# A minibinder on the strands of a phage head-tail adaptor

The binder covers a stretch of beta strands and neighboring loops on a phage head-tail adaptor from Bacillaceae. This surface mixes exposed hydrophobic side chains with charged ones, and the 76-residue minibinder meets it with its second and third helices.

Target sequence: MRLTKTVYLLGEGEEVLVGWNDFGEPIYETISTKIPIQCEIEPYSSKLAENRYGIIVDVQYRLFTKPDERLKLGEKIEYKDKNYTITGVMDFDRHYEVLIKKDDA

Starting binder: SRLEGEIIAELLRRFAADPEMPKKSPVDRFQIMVAAALEELRRRGAEGSEDELWERAKKTAPALLADWLRVMKARQ

Folding the sequences together gives this model.
């Protein structure tokens, strides 16, 4: 399967030092790791998901990926600087089909 | 661990000499450092699945970033 696009799986945040304030005190931020996932991605819909998979979920895109256990319901995906949530994961023998919905924030 | 310490030392030397690292955002620096730590784990033959190596890299990068920031601050 030829995979020409990259999306990012957002992991749990890590607390990291990012600098010091004017008083010399350390400043920490929580930064989420972005895990690159190779895929193909296409517009999709809740109606198509119901017809294809028999499930009722909110969907704006479908991904095609290699099998990857990190891709689970509820995980966050970044694509073109926007955030999505995985609402469907269909595990086939040699690939995943992953449904994602756009987050409202 | 000793392996993560060695990786931090090597990458610190590399990134302390990189004139582009100070120009990056904190988020971008962290992501670059996670990716570099993962590549070093792979190059050195660290055992584990990709998921396990990814987790080790994520846990290693905060210390690397902190060390890098301290080096950059001392040069000011």
């Amino acid at each position: 399967m030829r995979l020409t696009k990259t999306v990012y799986l957002l992991g749990e945040g890590e607390e990291v030092l990012v600098g010091w304030n004017d008083f010399g005190e350390p400043i920490y931020e929580t930064i989420s790791t972005k895990i690159p996932i190779q895929c193909e991605i296409e517009p999709y819909s809740s109606k198509l998901a119901e017809n294809r998979y028999g499930i009722i979920v909110d969907v704006q895109y479908r991904l095609f990926t290699k099998p990857d256990e990190r891709l689970k319901l509820g995980e966050k995906i970044e694509y073109k600087d926007k955030n999505y949530t995985i609402t469907g994961v269909m595990d086939f023998d040699r690939h995943y089909e992953v449904l994602i919905k756009k987050d409202d924030a | 661990s000793r392996l993560e310490g060695e990786i931090i030392a090597e990458l610190l030397r590399r990134f302390a000499a990189d004139p582009e690292m100070p120009k990056k955002s904190p988020v971008d620096r962290f992501q670059i450092m996670v990716a570099a730590a993962l590549e070093e784990l792979r190059r050195r033959g660290a055992e584990g699945s990709e998921d396990e190596l990814w987790e080790r890299a994520k846990k290693t990068a905060p210390a690397l970033l902190a060390d890098w920031l301290r080096v950059m601050k001392a040069r000011q």

All structures here are predicted, and every effect on binding is computed from them rather than measured. Each candidate makes one change to the binder's parent sequence, the best design so far.

## Helix 3 along the strands

The first candidate, L69Y, replaces a leucine that rests against the target's L17, V18 and W20. It is predicted to weaken binding greatly. No reliable bound arrangement emerges, so the idea that tyrosine is too bulky or polar for this patch remains a guess.

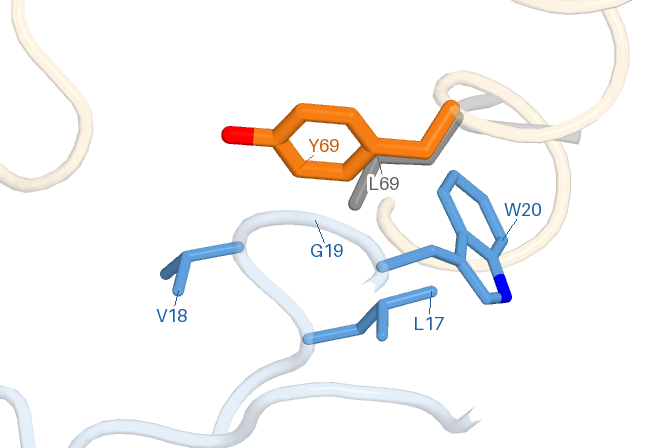
L69Y, with the old side chain in gray, the new one in orange, and target residues L17, V18, G19 and W20 in blue. Each close-up shows one of several predicted models, with close polar atoms joined by dashes; the text follows the consensus of the predictions, so the two can differ.

K59H exchanges a lysine that forms a salt bridge with the target's E14. Predicted binding stays about the same. Histidine only grazes E14, suggesting that this bridge contributes little.

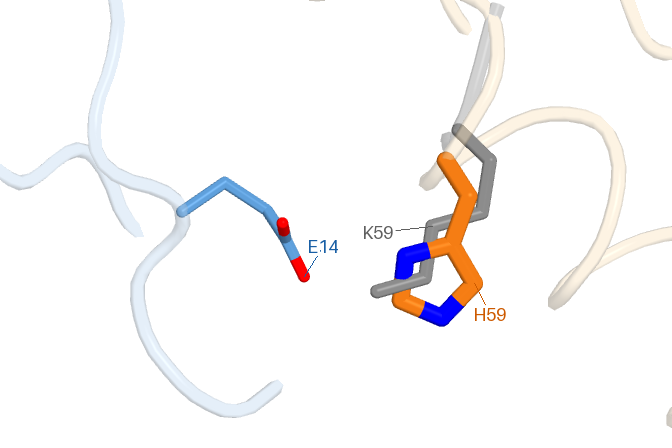
K59H beside target E14.

P62V replaces a proline lying against the target's V16. The change is computed to be favorable and enters the parent sequence. Valine contacts target E14 instead, and the binder's S49 gains a hydrogen bond to target E69. Proline lacks the backbone NH that helices use for hydrogen bonding, so removing it may steady helix 3.

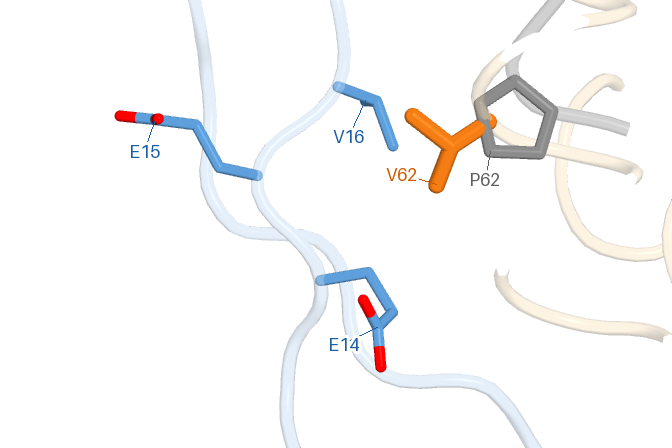
P62V with target E14, E15 and V16.

In this parent sequence, K58 leans on the target's E14 and forms a salt bridge with it. K58R has no appreciable computed effect. Arginine bridges to both E12 and E14 and touches T33 on the target, but hydrogen bonds to target E69 are lost elsewhere, perhaps offsetting the gain.

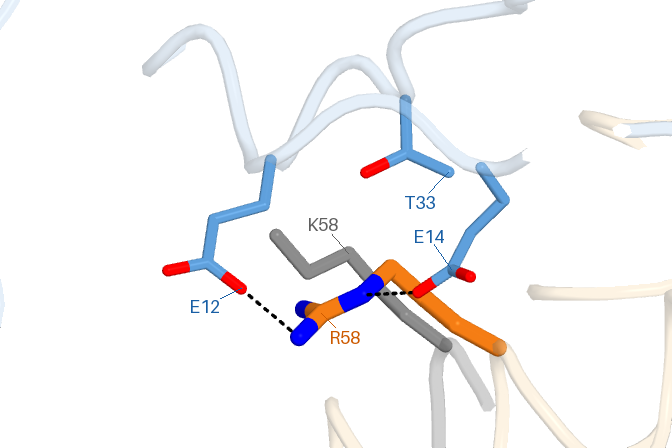
K58R with target E12, E14 and T33.

E55I removes a negative charge close to the target's likewise negative E14. The prediction is essentially unchanged. Isoleucine finds no lasting contact, and any repulsion it relieves appears to be minor.

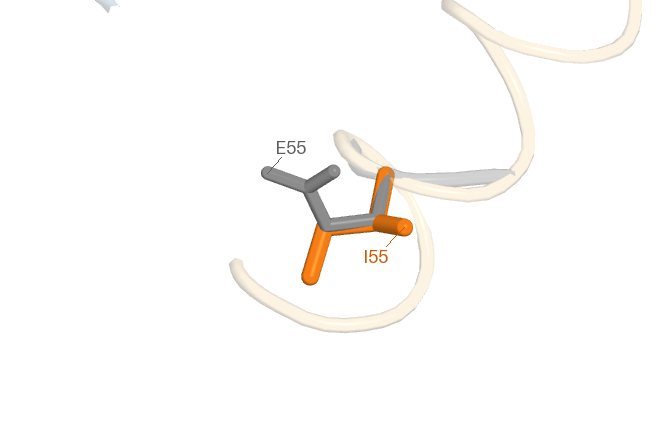
E55I, with the old binder laid onto the new pose and no target residue near enough to draw.

K58T puts a short, neutral side chain in place of the lysine paired with target E14. It is computed to be neutral. Threonine still touches E14, and a new hydrogen bond from binder W54 to target T33 may compensate for the missing salt bridge.

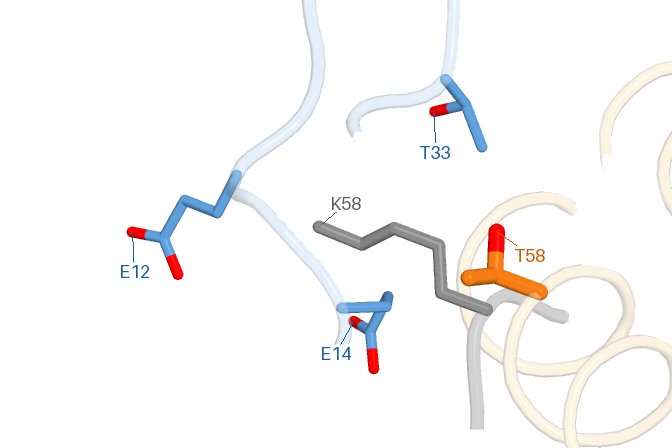
K58T with target E12, E14 and T33.

## The start of helix 3 and the charged loop

W54F trims a tryptophan that sits on the target's T33 and I35. Modelled binding holds level. Phenylalanine keeps the I35 contact, so a smaller aromatic ring seems sufficient in this setting. The parent sequence retains tryptophan.

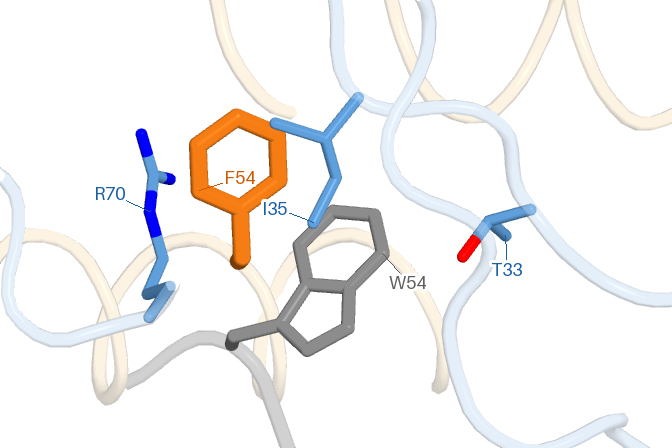
W54F with target T33, I35 and R70.

D51A removes an aspartate that has a backbone hydrogen bond to target E69 and a salt bridge with target K72. It is predicted to strengthen binding greatly, and joins P62V in the parent sequence.

Alanine nestles against the target's R70, while binder W54 extends its contacts to target K34 and P36. The target's loop also carries the acidic D68 and E69, both close to the aspartate in the starting design. Shedding a charge there may let the helix settle better, outweighing the lost polar bonds.

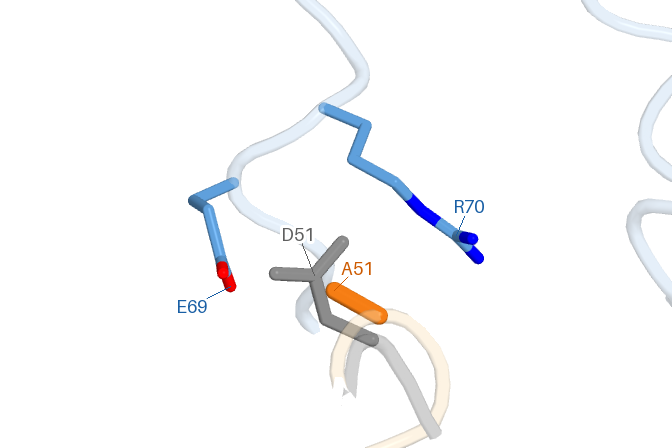
D51A near target E69 and R70, with the old binder laid onto the new pose.

Next door, E50I replaces a glutamate that only brushes the target's D68 and R70. This change is computed to be unfavorable. Isoleucine makes fuller contact with R70, but binder W54 loses target K34 and P36, possibly a poor trade.

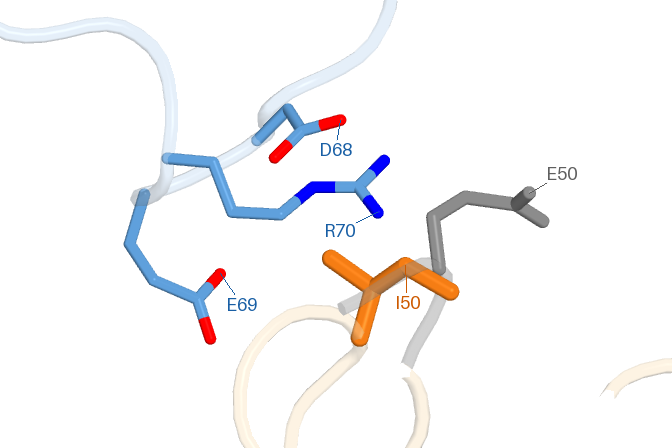
E50I with target D68, E69 and R70.

E50S puts a small polar residue at the same lightly touching position. Predicted binding falls sharply. Serine just skims target R70, and the binder's Q31 and W54 both lose packing against target K34, hinting at a looser fit along that strand.

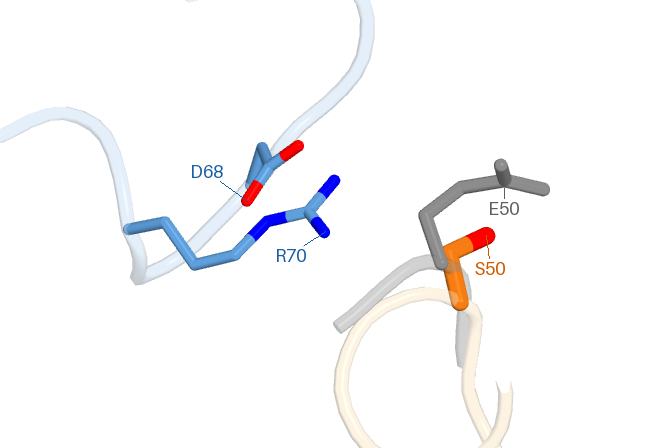
E50S with target D68 and R70.

E50T swaps that glutamate beside the loop for threonine. It is computed to be strongly unfavorable. Threonine also hardly reaches target R70. With all three replacements faring worse, glutamate may help through its charge or by stabilizing the start of the helix, roles its sparse contacts would not reveal.

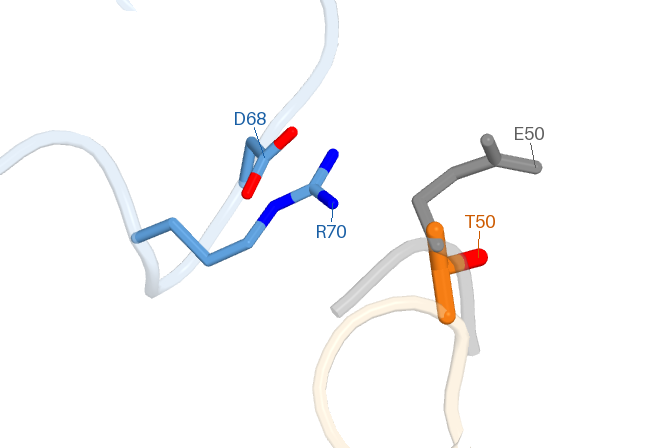
E50T with target D68 and R70.

## The middle of helix 3, opposite target E14

E55K reverses the charge of the glutamate near the target's E14. It is predicted to weaken binding. The like-charge pairing disappears, but lysine forms no stable contact in return, and the contacts do not explain the loss.

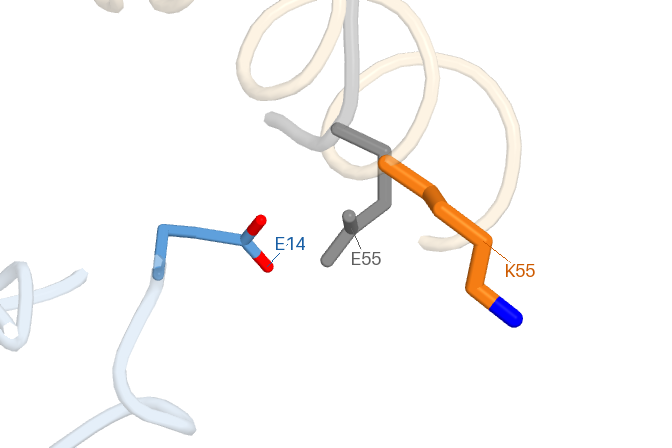
E55K beside target E14.

K58S shortens the lysine that lies against target E14 and pairs with its charge. The computed penalty is large. Serine touches E14 without a salt bridge, although binder K59 picks one up. Since threonine was tolerated before D51A, the cost may depend on side-chain shape or the parent sequence as well as charge.

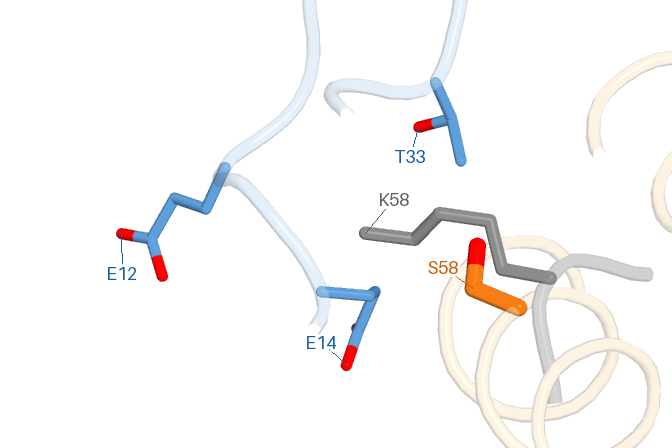
K58S with target E12, E14 and T33.

K58R returns, now with D51A present, to replace the same partner of target E14. This time it is computed to be unfavorable. Arginine again bridges to target E12 and E14, while binder Q31 loses packing against target K34. An extra salt bridge apparently does not ensure a better overall fit.

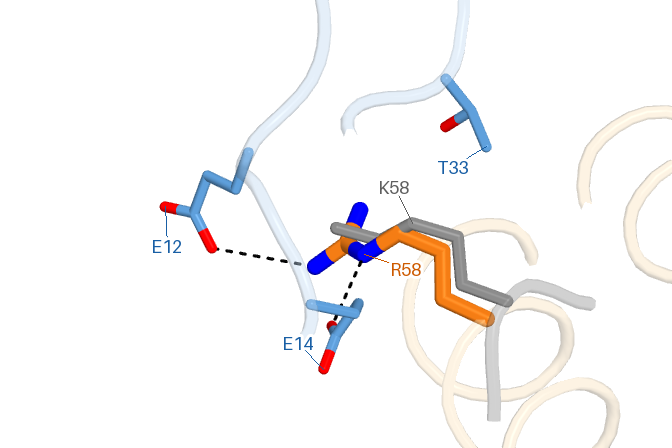
K58R with target E12, E14 and T33.

E55R offers arginine in place of the glutamate near target E14. Binding is predicted to be much weaker. Arginine finds no steady partner, and binder Q31 and W54 lose packing against target K34. Given the neutral isoleucine result on an earlier parent sequence, added positive charge may be the problem here.

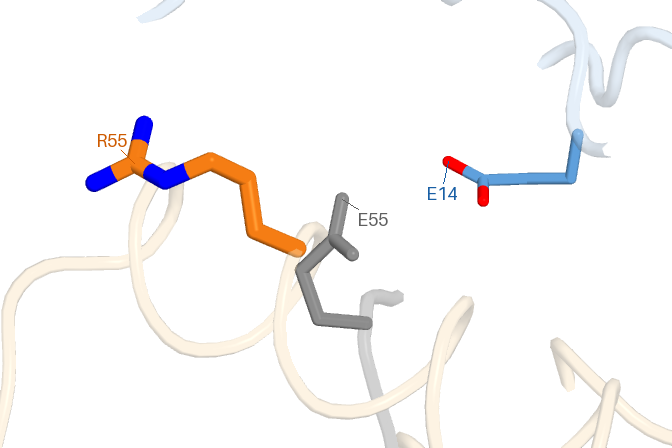
E55R beside target E14.

## Hydrophobic side chains on the strands

W54S removes the ring that now spans the target's T33, K34, I35 and P36. The change is computed to be highly unfavorable. Serine hydrogen-bonds to target R70 but gives up that packing. Together with the earlier tolerance of phenylalanine, this suggests a need for a broad nonpolar surface.

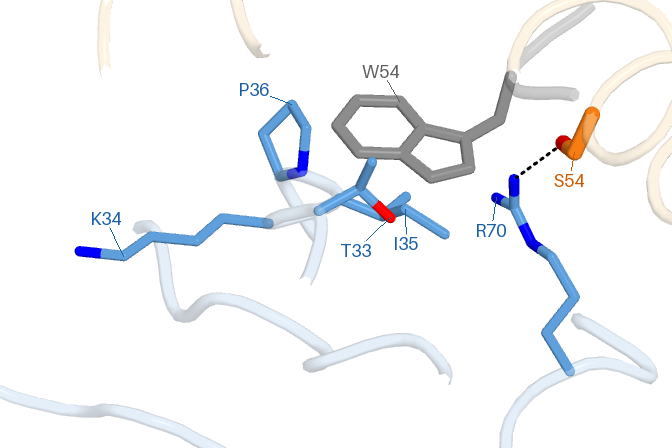
W54S with target T33, K34, I35, P36 and R70.

L65R replaces a leucine resting on the target's V16. It is predicted to weaken binding. Arginine keeps that contact and adds a hydrogen bond to the backbone of target L17, but this probably does not repay the cost of placing a charge against a hydrophobic patch.

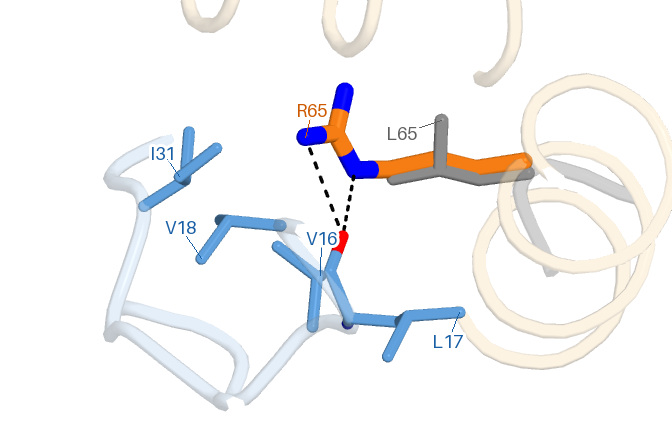
L65R with target V16, L17, V18 and I31.

On helix 2, A35L enlarges an alanine that has no consistent contact with the target. The change is computed to be favorable and is kept. Leucine reaches the target's P36, likely adding hydrophobic packing across a gap that alanine is too short to span.

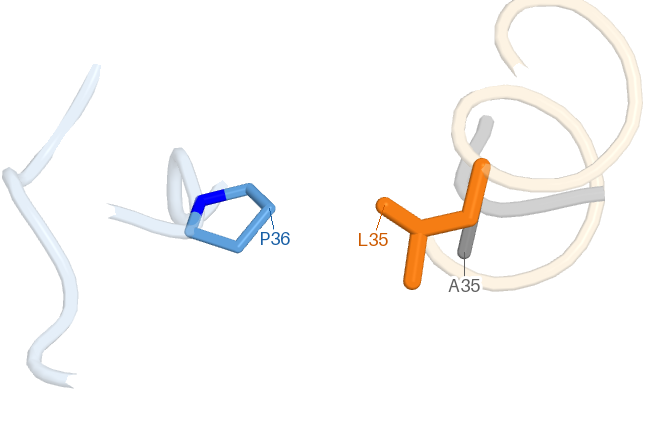
A35L beside target P36.

## What this surface asks of a binder

The best design combines A35L/D51A/P62V and is predicted to bind far more strongly than the starting binder.

Final sequence: SRLEGEIIAELLRRFAADPEMPKKSPVDRFQIMVLAALEELRRRGAEGSEAELWERAKKTAVALLADWLRVMKARQ

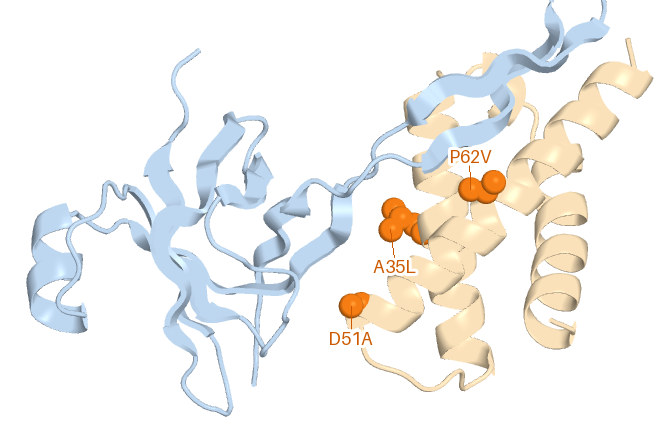
The whole final complex, with the target in pale blue, the binder in pale orange, and the side chains of A35L/D51A/P62V as orange spheres.

The predictions favor nonpolar coverage of the target's strands. On helix 2, the binder's V27 and F30 cover target I31, L35 reaches target P36, and Q31 adds a hydrogen bond to the backbone of target K34. On helix 3, they favor an aromatic residue at 54 over target I35, and leucines at 65 and 69 along the strand from target V16 to W20. The binder's R70 and K73 also lie against that tryptophan.

Around the target's charged residues, the preferred binder has alanine rather than aspartate at 51, valine rather than proline at 62, glutamate at 50, and lysine at 58 to pair with target E14. The predictions argue against positive charge at 55, arginine at 65, tyrosine at 69, and serine at 54 or 58. On this surface, they tend to reward well-fitted packing more than an extra salt bridge or hydrogen bond.